Interviewer: The target is the Rho-binding antiterminator from Chromatiaceae: MPDYIPINCNFHDQLEALATLRKQCHIFYQTMDGKIIETLDTITDIYTKNQEEFTVLGSGEIIRLDRLLEVDGQSYLEMKTSGDS

The starting nanobody, numbered sequentially like the target, is: QVQLVETGGGLVQPGGSLRLSCTASGFEIKEYVMNWVRQAPGKGLEWLSSIIILKSYITYADSVKGRFTISRDNAKNTLYLQMNSLQPDDTAVYFCARAVFVFAIDGMEYWGQGTQVTVSS

Predicted complex (target, then binder):
């Protein structure tokens, strides 16, 4: 798995808001093999472990934030290189 | 067995156009994030474009925005890069790649052999 790249601050704020609202939404993310998964679920928690950030879905699925492609119709995808900030 | 094969490279004059193809086998491109990357002589890898085919989301590096267009044909399992207004500094080997992680070059797990594009001044 590639090293964690912190997500856009606006995207993080969106996730915090969705977690507060307990809103069911469409979530697209990559599996560890890179396959794109669509699910309809809620965000129940966002936490940090070992300098990486994660979300917990209502199903219990745990997804590192940089694996999220789109949440609730919003995407903040941008290509990053090592050493850029 | 996962395989990516690029074709369509060649020699082109400045200002010219070229379309690259990448045919995938062993997986369906619609289920993955697909990318174009290039390596100019003596330089490192430069990401150019990504497409999230399931959502039709497309992103480009600033250096190619407005000149290059990524597209796909899911029925042929093929990714395309249309390159317009080519300049000598676009000279490079062009690769297609399947990413396990869309946000970094080192997240690209499967690569084609590459196709040479040469823009002569």
């Amino acid at each position: 798995m590639p090293d964690y790249i912190p997500i856009n601050c606006n995207f993080h704020d969106q996730l915090e808001a969705l977690a507060t609202l307990r809103k069911q939404c469409h979530i697209f993310y990559q599996t560890m093999d890179g396959k794109i998964i669509e699910t309809l679920d809620t965000i129940t928690d966002i936490y940090t472990k070992n300098q990486e950030e994660f979300t917990v879905l209502g199903s219990g699925e745990i997804i590192r934030l940089d694996r999220l492609l789109e949440v609730d119709g919003q995407s903040y995808l941008e290509m990053k290189t090592s050493g850029d900030s | 067995q996962v395989q990516l094969v690029e074709t369509g490279g060649g020699l082109v004059q400045p200002g010219g156009s070229l379309r690259l193809s990448c045919t995938a086998s062993g997986f369906e491109i619609k289920e993955y994030v697909m990318n174009w990357v290039r390596q100019a002589p003596g330089k490192g890898l430069e990401w150019l474009s990504s497409i999230i085919i399931l959502k039709s989301y497309i992103t480009y590096a600033d250096s190619v925005k407005g000149r290059f267009t990524i597209s796909r044909d899911n029925a042929k399992n093929t990714l395309y890069l249309q390159m317009n207004s080519l300049q000598p500094d676009d000279t490079a080997v062009y690769f297609c790649a399947r990413a396990v992680f869309v946000f970094a070059i080192d997240g690209m797990e499967y690569w084609g052999q590459g196709t040479q594009v040469t823009v002569s001044s």

All structures and binding outcomes here are computed, with no experiment behind them.

How does R98K/A104W, in the binder's CDR3, fare?

Designer: It is predicted to be harmless but no help, so the starting design remains the current lead. Lysine, like arginine, only grazes target D33. The bulky tryptophan merely trades alanine's faint contact with target M79 and K80 for one with S82.

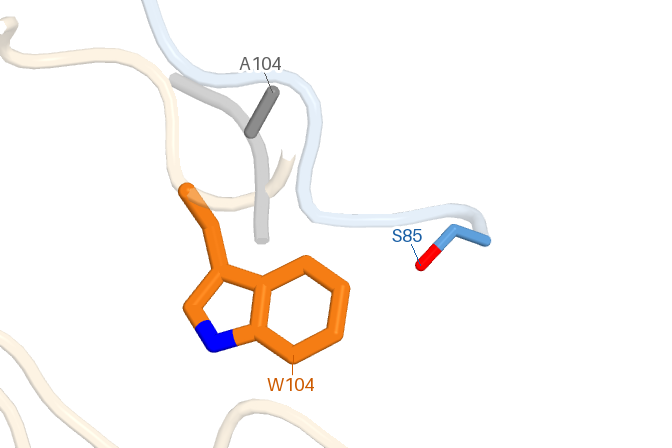
A104W near target S85, with the old binder overlaid on the new pose, the old side chain gray, the new orange and target residues blue. Throughout, dashed lines are the polar contacts of just the one model drawn; the text counts only contacts that most of the models share.

Interviewer: What about A99S/F103G in the same loop?

Designer: Predicted binding holds level. Serine loses alanine's backbone hydrogen bond to target Q30, and glycine gives up the ring's packing against target L77 and E78. The main-chain bond from 103 to target K80 survives, which may cushion the loss.

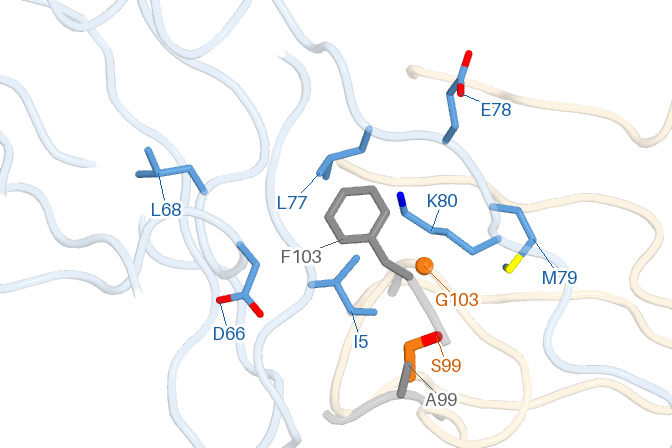
A99S/F103G, with target residues including L77, E78 and K80.

Interviewer: And Y32K/F103I, which reaches into CDR1?

Designer: That is expected to be a far weaker binder. In the lead, Y32 rests against target G34 and K35, and F103 against target L77 and E78. The mutant cannot be placed reliably, so neither change can be singled out.

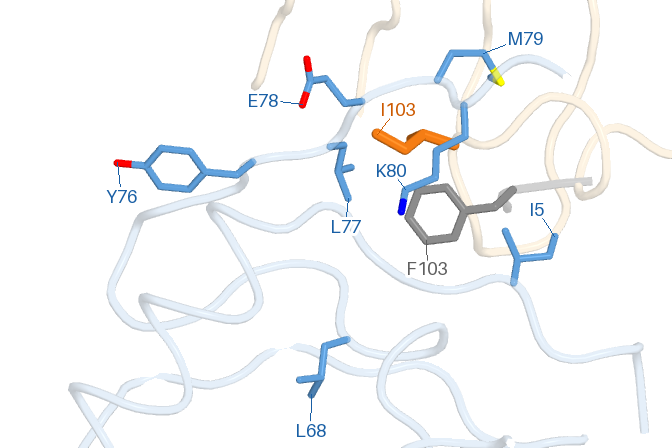
F103I, with target residues including I5, L77 and K80.

Interviewer: What do larger rings do in Y57W/F101W?

Designer: They make no real difference by the score. In CDR2, position 57 moves from target S75 to L77. In CDR3, W101 keeps target P2, D66 and R67 but exchanges I5 for D3.

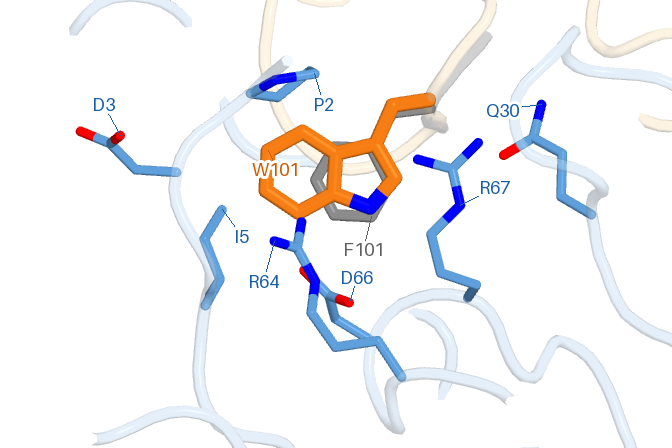
F101W, with target residues including P2, D3, D66 and R67.

Interviewer: How about V100N/F101Y?

Designer: This pair is predicted to boost binding and becomes the current lead. N100 keeps the backbone hydrogen bond to target R67 but loses valine's packing on D33. Y101 still lies against target P2, I5 and D66, though no longer R67, and adds hydrogen bonds to D66 and the I5 backbone. Binder F103 also reaches D66. The added hydroxyl plausibly suits this partly polar patch, but the changes share the credit.

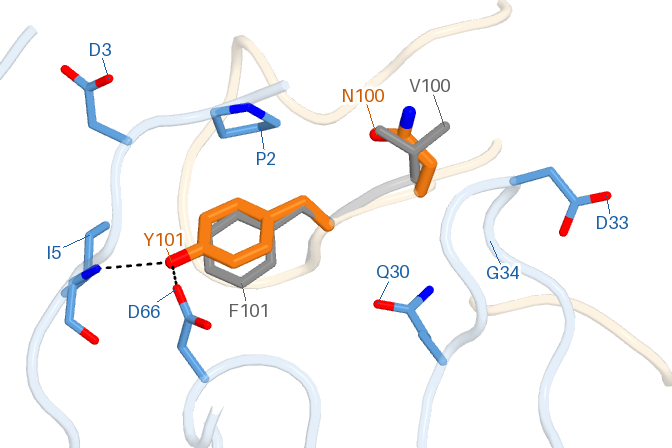
V100N/F101Y, with target residues including I5, D33 and D66.

Interviewer: On that new lead, what does Y57H do?

Designer: It is predicted to be neutral. Tyrosine touches target S75 and L77, whereas histidine keeps S75 and hydrogen-bonds to E70. Binder K55 loses its salt bridge to that glutamate, so gain and loss may cancel.

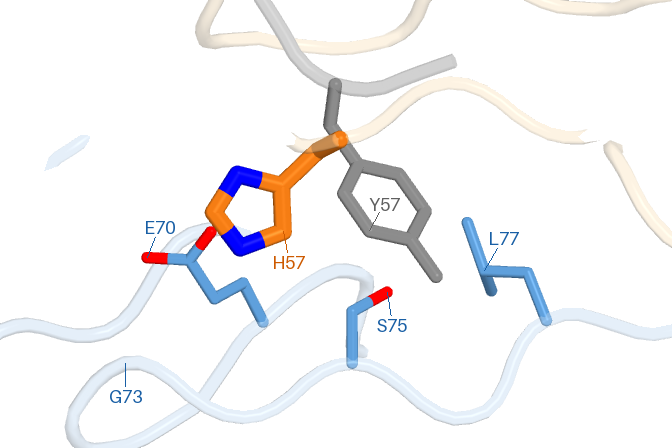
Y57H, with target E70, G73, S75 and L77.

Interviewer: And E109D, in CDR3?

Designer: Expected binding stays about the same. Neither acidic side chain makes lasting contact with the target.

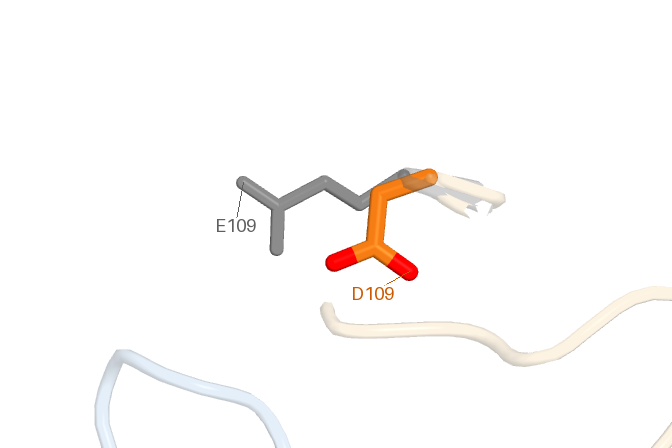
E109D, with no target residue near enough to draw.

Interviewer: What happens with R98W/F103D?

Designer: It is predicted to diminish binding sharply. Position 98 still just skims target D33, but D103 loses the packing on target D66, L77 and E78 and the main-chain bond to K80. The binder shifts, and its W47 and I52 leave target M79 and L69. A carboxylate may be unwelcome near those acidic residues, though the tryptophan could contribute too.

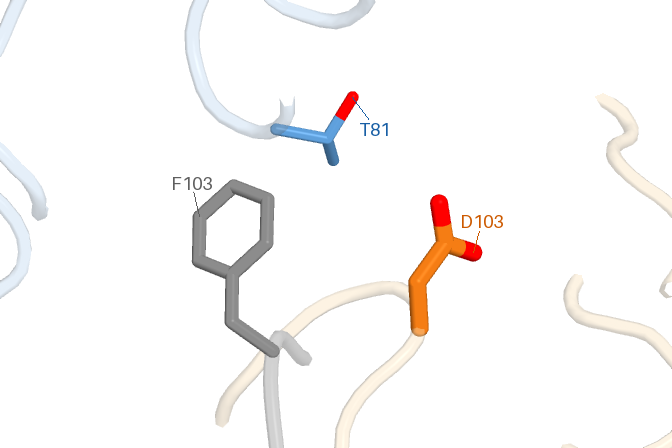
F103D near target T81, with the old binder overlaid on the new pose.

Interviewer: How does R98K/D106E compare?

Designer: It is inferior by the score. K98 gains a hydrogen bond to the backbone of target D33, position 106 stays unengaged, and binder K55 loses its packing against target E70. These contacts don't clearly explain the decline.

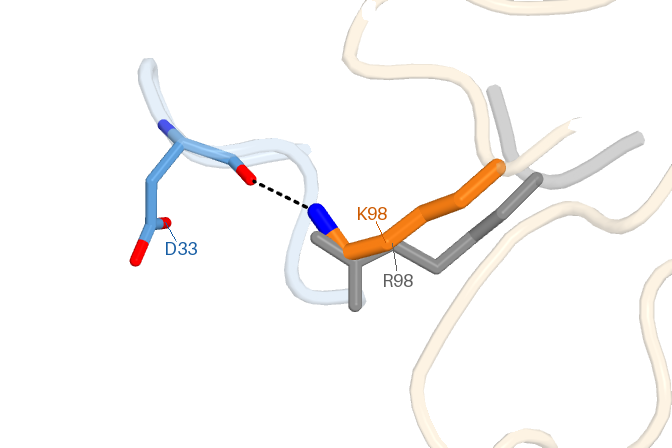
R98K beside target D33.

Interviewer: What about Y32L alone?

Designer: The prediction is that it is very harmful. Tyrosine's contact with target G34 and K35 gives way to a complex with no dependable arrangement. A flat ring probably fits against that glycine and lysine in a way branched leucine cannot. Losing it could also explain the Y32K/F103I result.

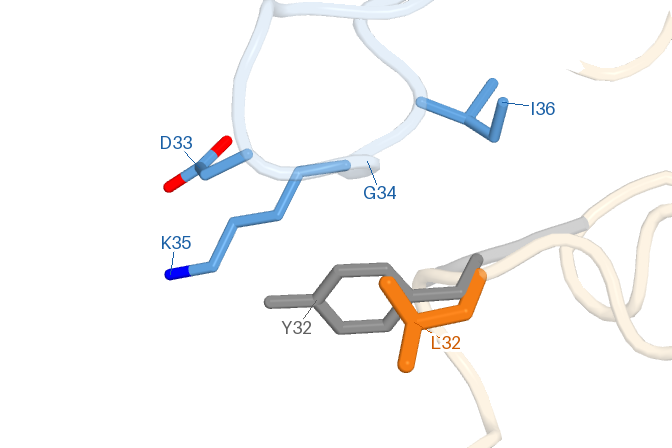
Y32L, with target D33, G34, K35 and I36.

Interviewer: And Y101V?

Designer: It ties with the lead by the score. Valine keeps only target P2, losing tyrosine's hydrogen bonds. The binder repositions, and its N100 finds new hydrogen bonds to target Q30, M32 and R67, which may compensate.

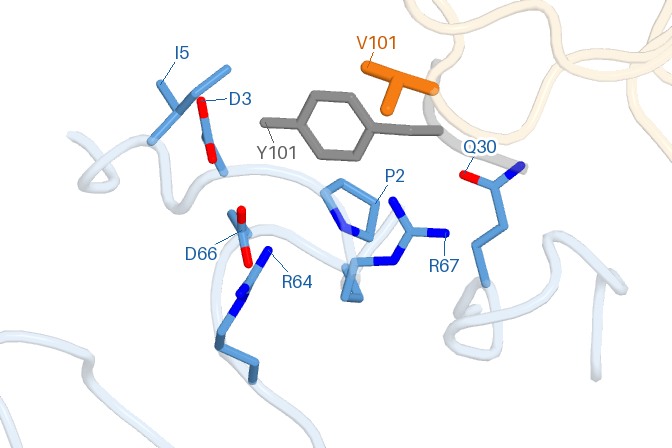
Y101V, with target residues including P2, I5 and D66.

Interviewer: What does S50R do in CDR2?

Designer: It is predicted to be harmless, without benefit. Serine brushes target M79, while arginine finds no stable partner. Binder Y101 picks up target R67, but binder I52 slips off target L69.

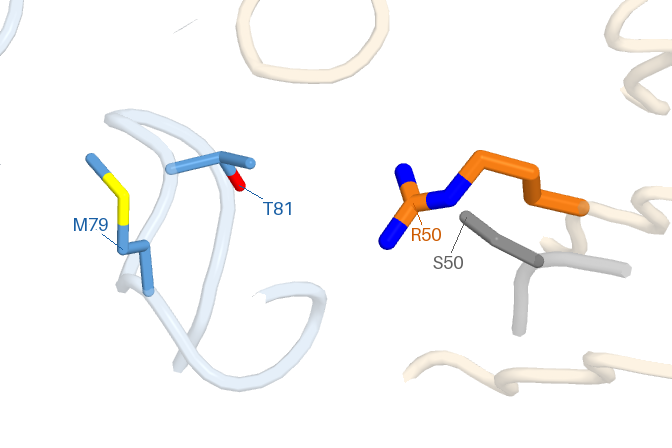
S50R, with target M79 and T81.

Interviewer: How about the positive charges of Y101K/D106R?

Designer: A weaker binder is expected. K101 retains tyrosine's packing partners and forms a salt bridge with target D66, while the previously idle position 106 pairs with target D3. However, K101 sits near the positive target R64, and binder V33, I52 and Y57 each lose packing. Those costs may outweigh the salt bridges.

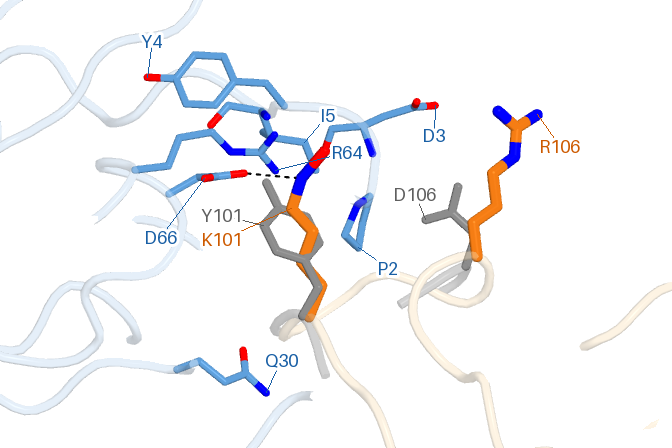
Y101K/D106R, with target residues including D3, R64 and D66.

Interviewer: And Y57T/R98A?

Designer: By the score it is far inferior. In the lead, Y57 lies against target S75 and L77, and R98 hardly reaches target D33. The mutant has no trustworthy placement, so the cause is unresolved.

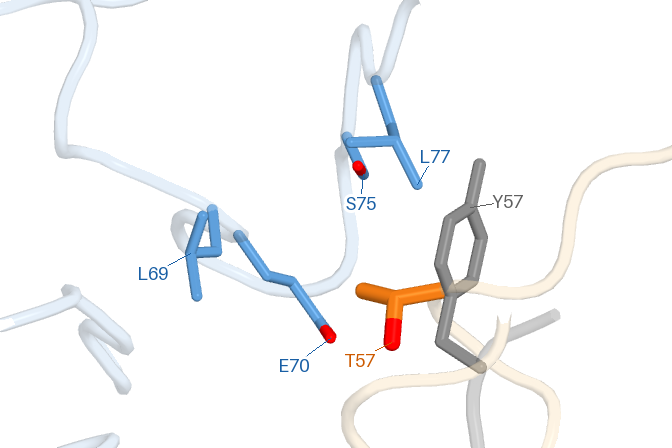
Y57T, with target L69, E70, S75 and L77.

Interviewer: What comes of Y57L/N100Y?

Designer: Modelled binding is essentially unchanged. L57 keeps target S75 but lets go of L77. Y100 adds packing on target P2 and preserves the bond to R67, which uses the binder's backbone and so seems to tolerate different side chains.

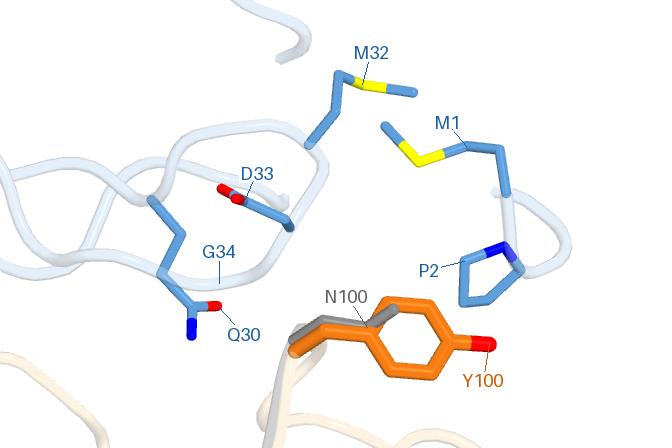
N100Y, with target residues including P2, M32 and D33.

Interviewer: What about K55I, in CDR2?

Designer: It is predicted to boost binding greatly, and it joins V100N/F101Y in the current lead. Lysine lies against target F28 and E70, forming a salt bridge with the latter. Isoleucine gives up the bridge, keeps both packing partners and adds target L69. Binder Y57 gains a hydrogen bond to the target L77 backbone, and binder F103 reaches target I5, although some packing elsewhere is lost. The likely reason is that F28 and L69 offer a hydrophobic surface better matched by a branched hydrocarbon than by a flexible, charged chain.

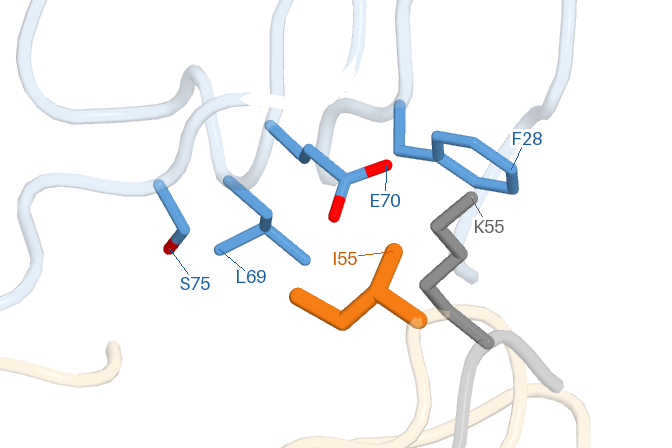
K55I, with target F28, L69, E70 and S75.

Interviewer: From there, how does Y101P/A104S fare?

Designer: The pair is predicted to be harmful. Proline holds only target P2, losing the packing on I5 and D66 and the hydrogen bonds that tyrosine now makes to D66 and the D3 backbone. S104 loses alanine's light touch on target T81. Binder F103 also leaves I5 and D66, perhaps because proline reshapes the loop.

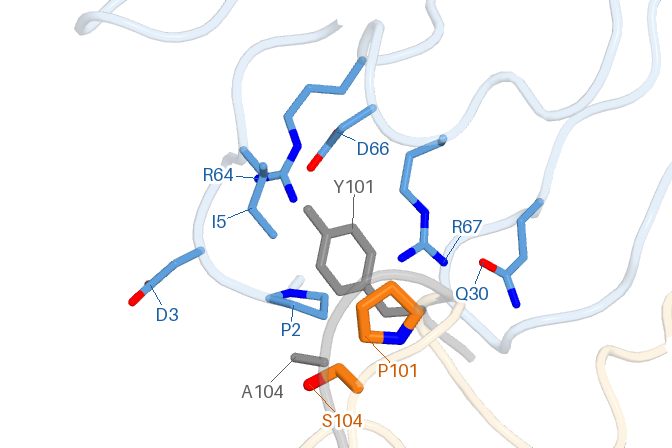
Y101P/A104S, with target residues including P2, D3, I5 and D66.

Interviewer: And N100R/Y101H?

Designer: That mutant is expected to be a weaker binder. R100 keeps the backbone bond to target R67 and adds packing on M32 and D33. H101 retains the hydrogen bond to target D66 but not to D3, and binder A99 loses its bond to target Q30. The extra packing apparently does not repay these losses.

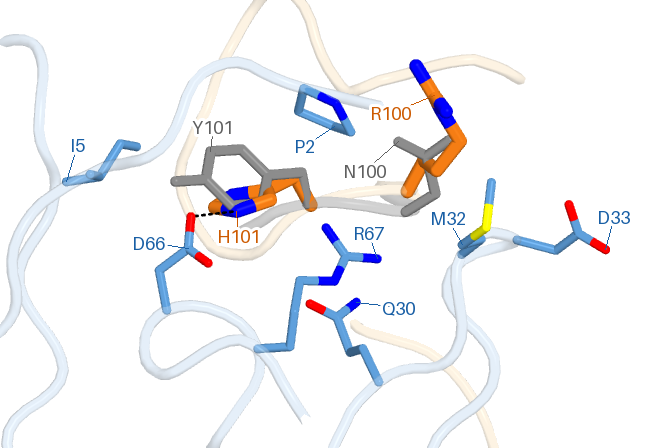
N100R/Y101H, with target residues including M32, D33, D66 and R67.

Interviewer: Which design is best overall?

Designer: The one carrying K55I/V100N/F101Y. It has a confidently modelled interface and is expected to be a far stronger binder than the start: QVQLVETGGGLVQPGGSLRLSCTASGFEIKEYVMNWVRQAPGKGLEWLSSIIILISYITYADSVKGRFTISRDNAKNTLYLQMNSLQPDDTAVYFCARANYVFAIDGMEYWGQGTQVTVSS

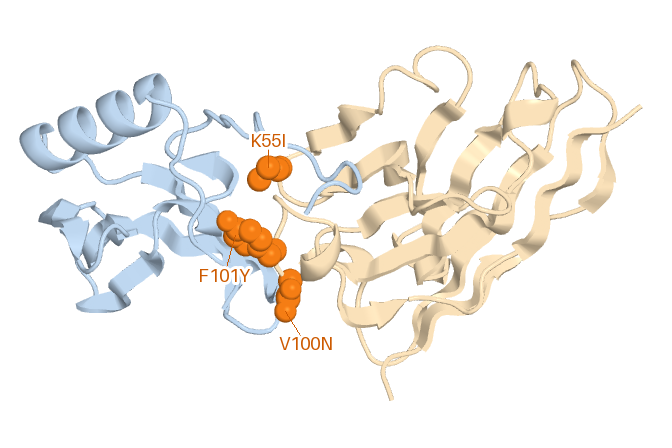
The whole final complex, with the target pale blue, the binder pale orange and the side chains changed by K55I/V100N/F101Y as orange spheres.

Interviewer: So what does this target want from a binder?

Designer: The predictions favor a hydrophobic CDR2, with I52, L54 and especially I55 covering the patch around target F28 and L69. In CDR1, they favor keeping tyrosine at 32 against target G34 and K35, next to binder E31, which forms a salt bridge with K35.

In CDR3, the preferred arrangement has backbone bonds from 99 and 100 to target Q30 and R67, with N100 beside a tyrosine at 101 that both packs and hydrogen-bonds around target P2, I5 and D66. Valine at 101 is tolerated in an earlier lead. Binder F103 covers target I5, D66 and L77, although glycine there is harmless in one pairing. Position 57 accepts several sizeable side chains.

The clearest thing to avoid is replacing Y32. The predictions also disfavor aspartate at 103, tryptophan or alanine at 98, threonine at 57, and lysine, proline or histidine at 101, though each appears only alongside another change. Extra salt bridges are no guarantee here: the largest predicted gain comes from trading one for hydrophobic packing.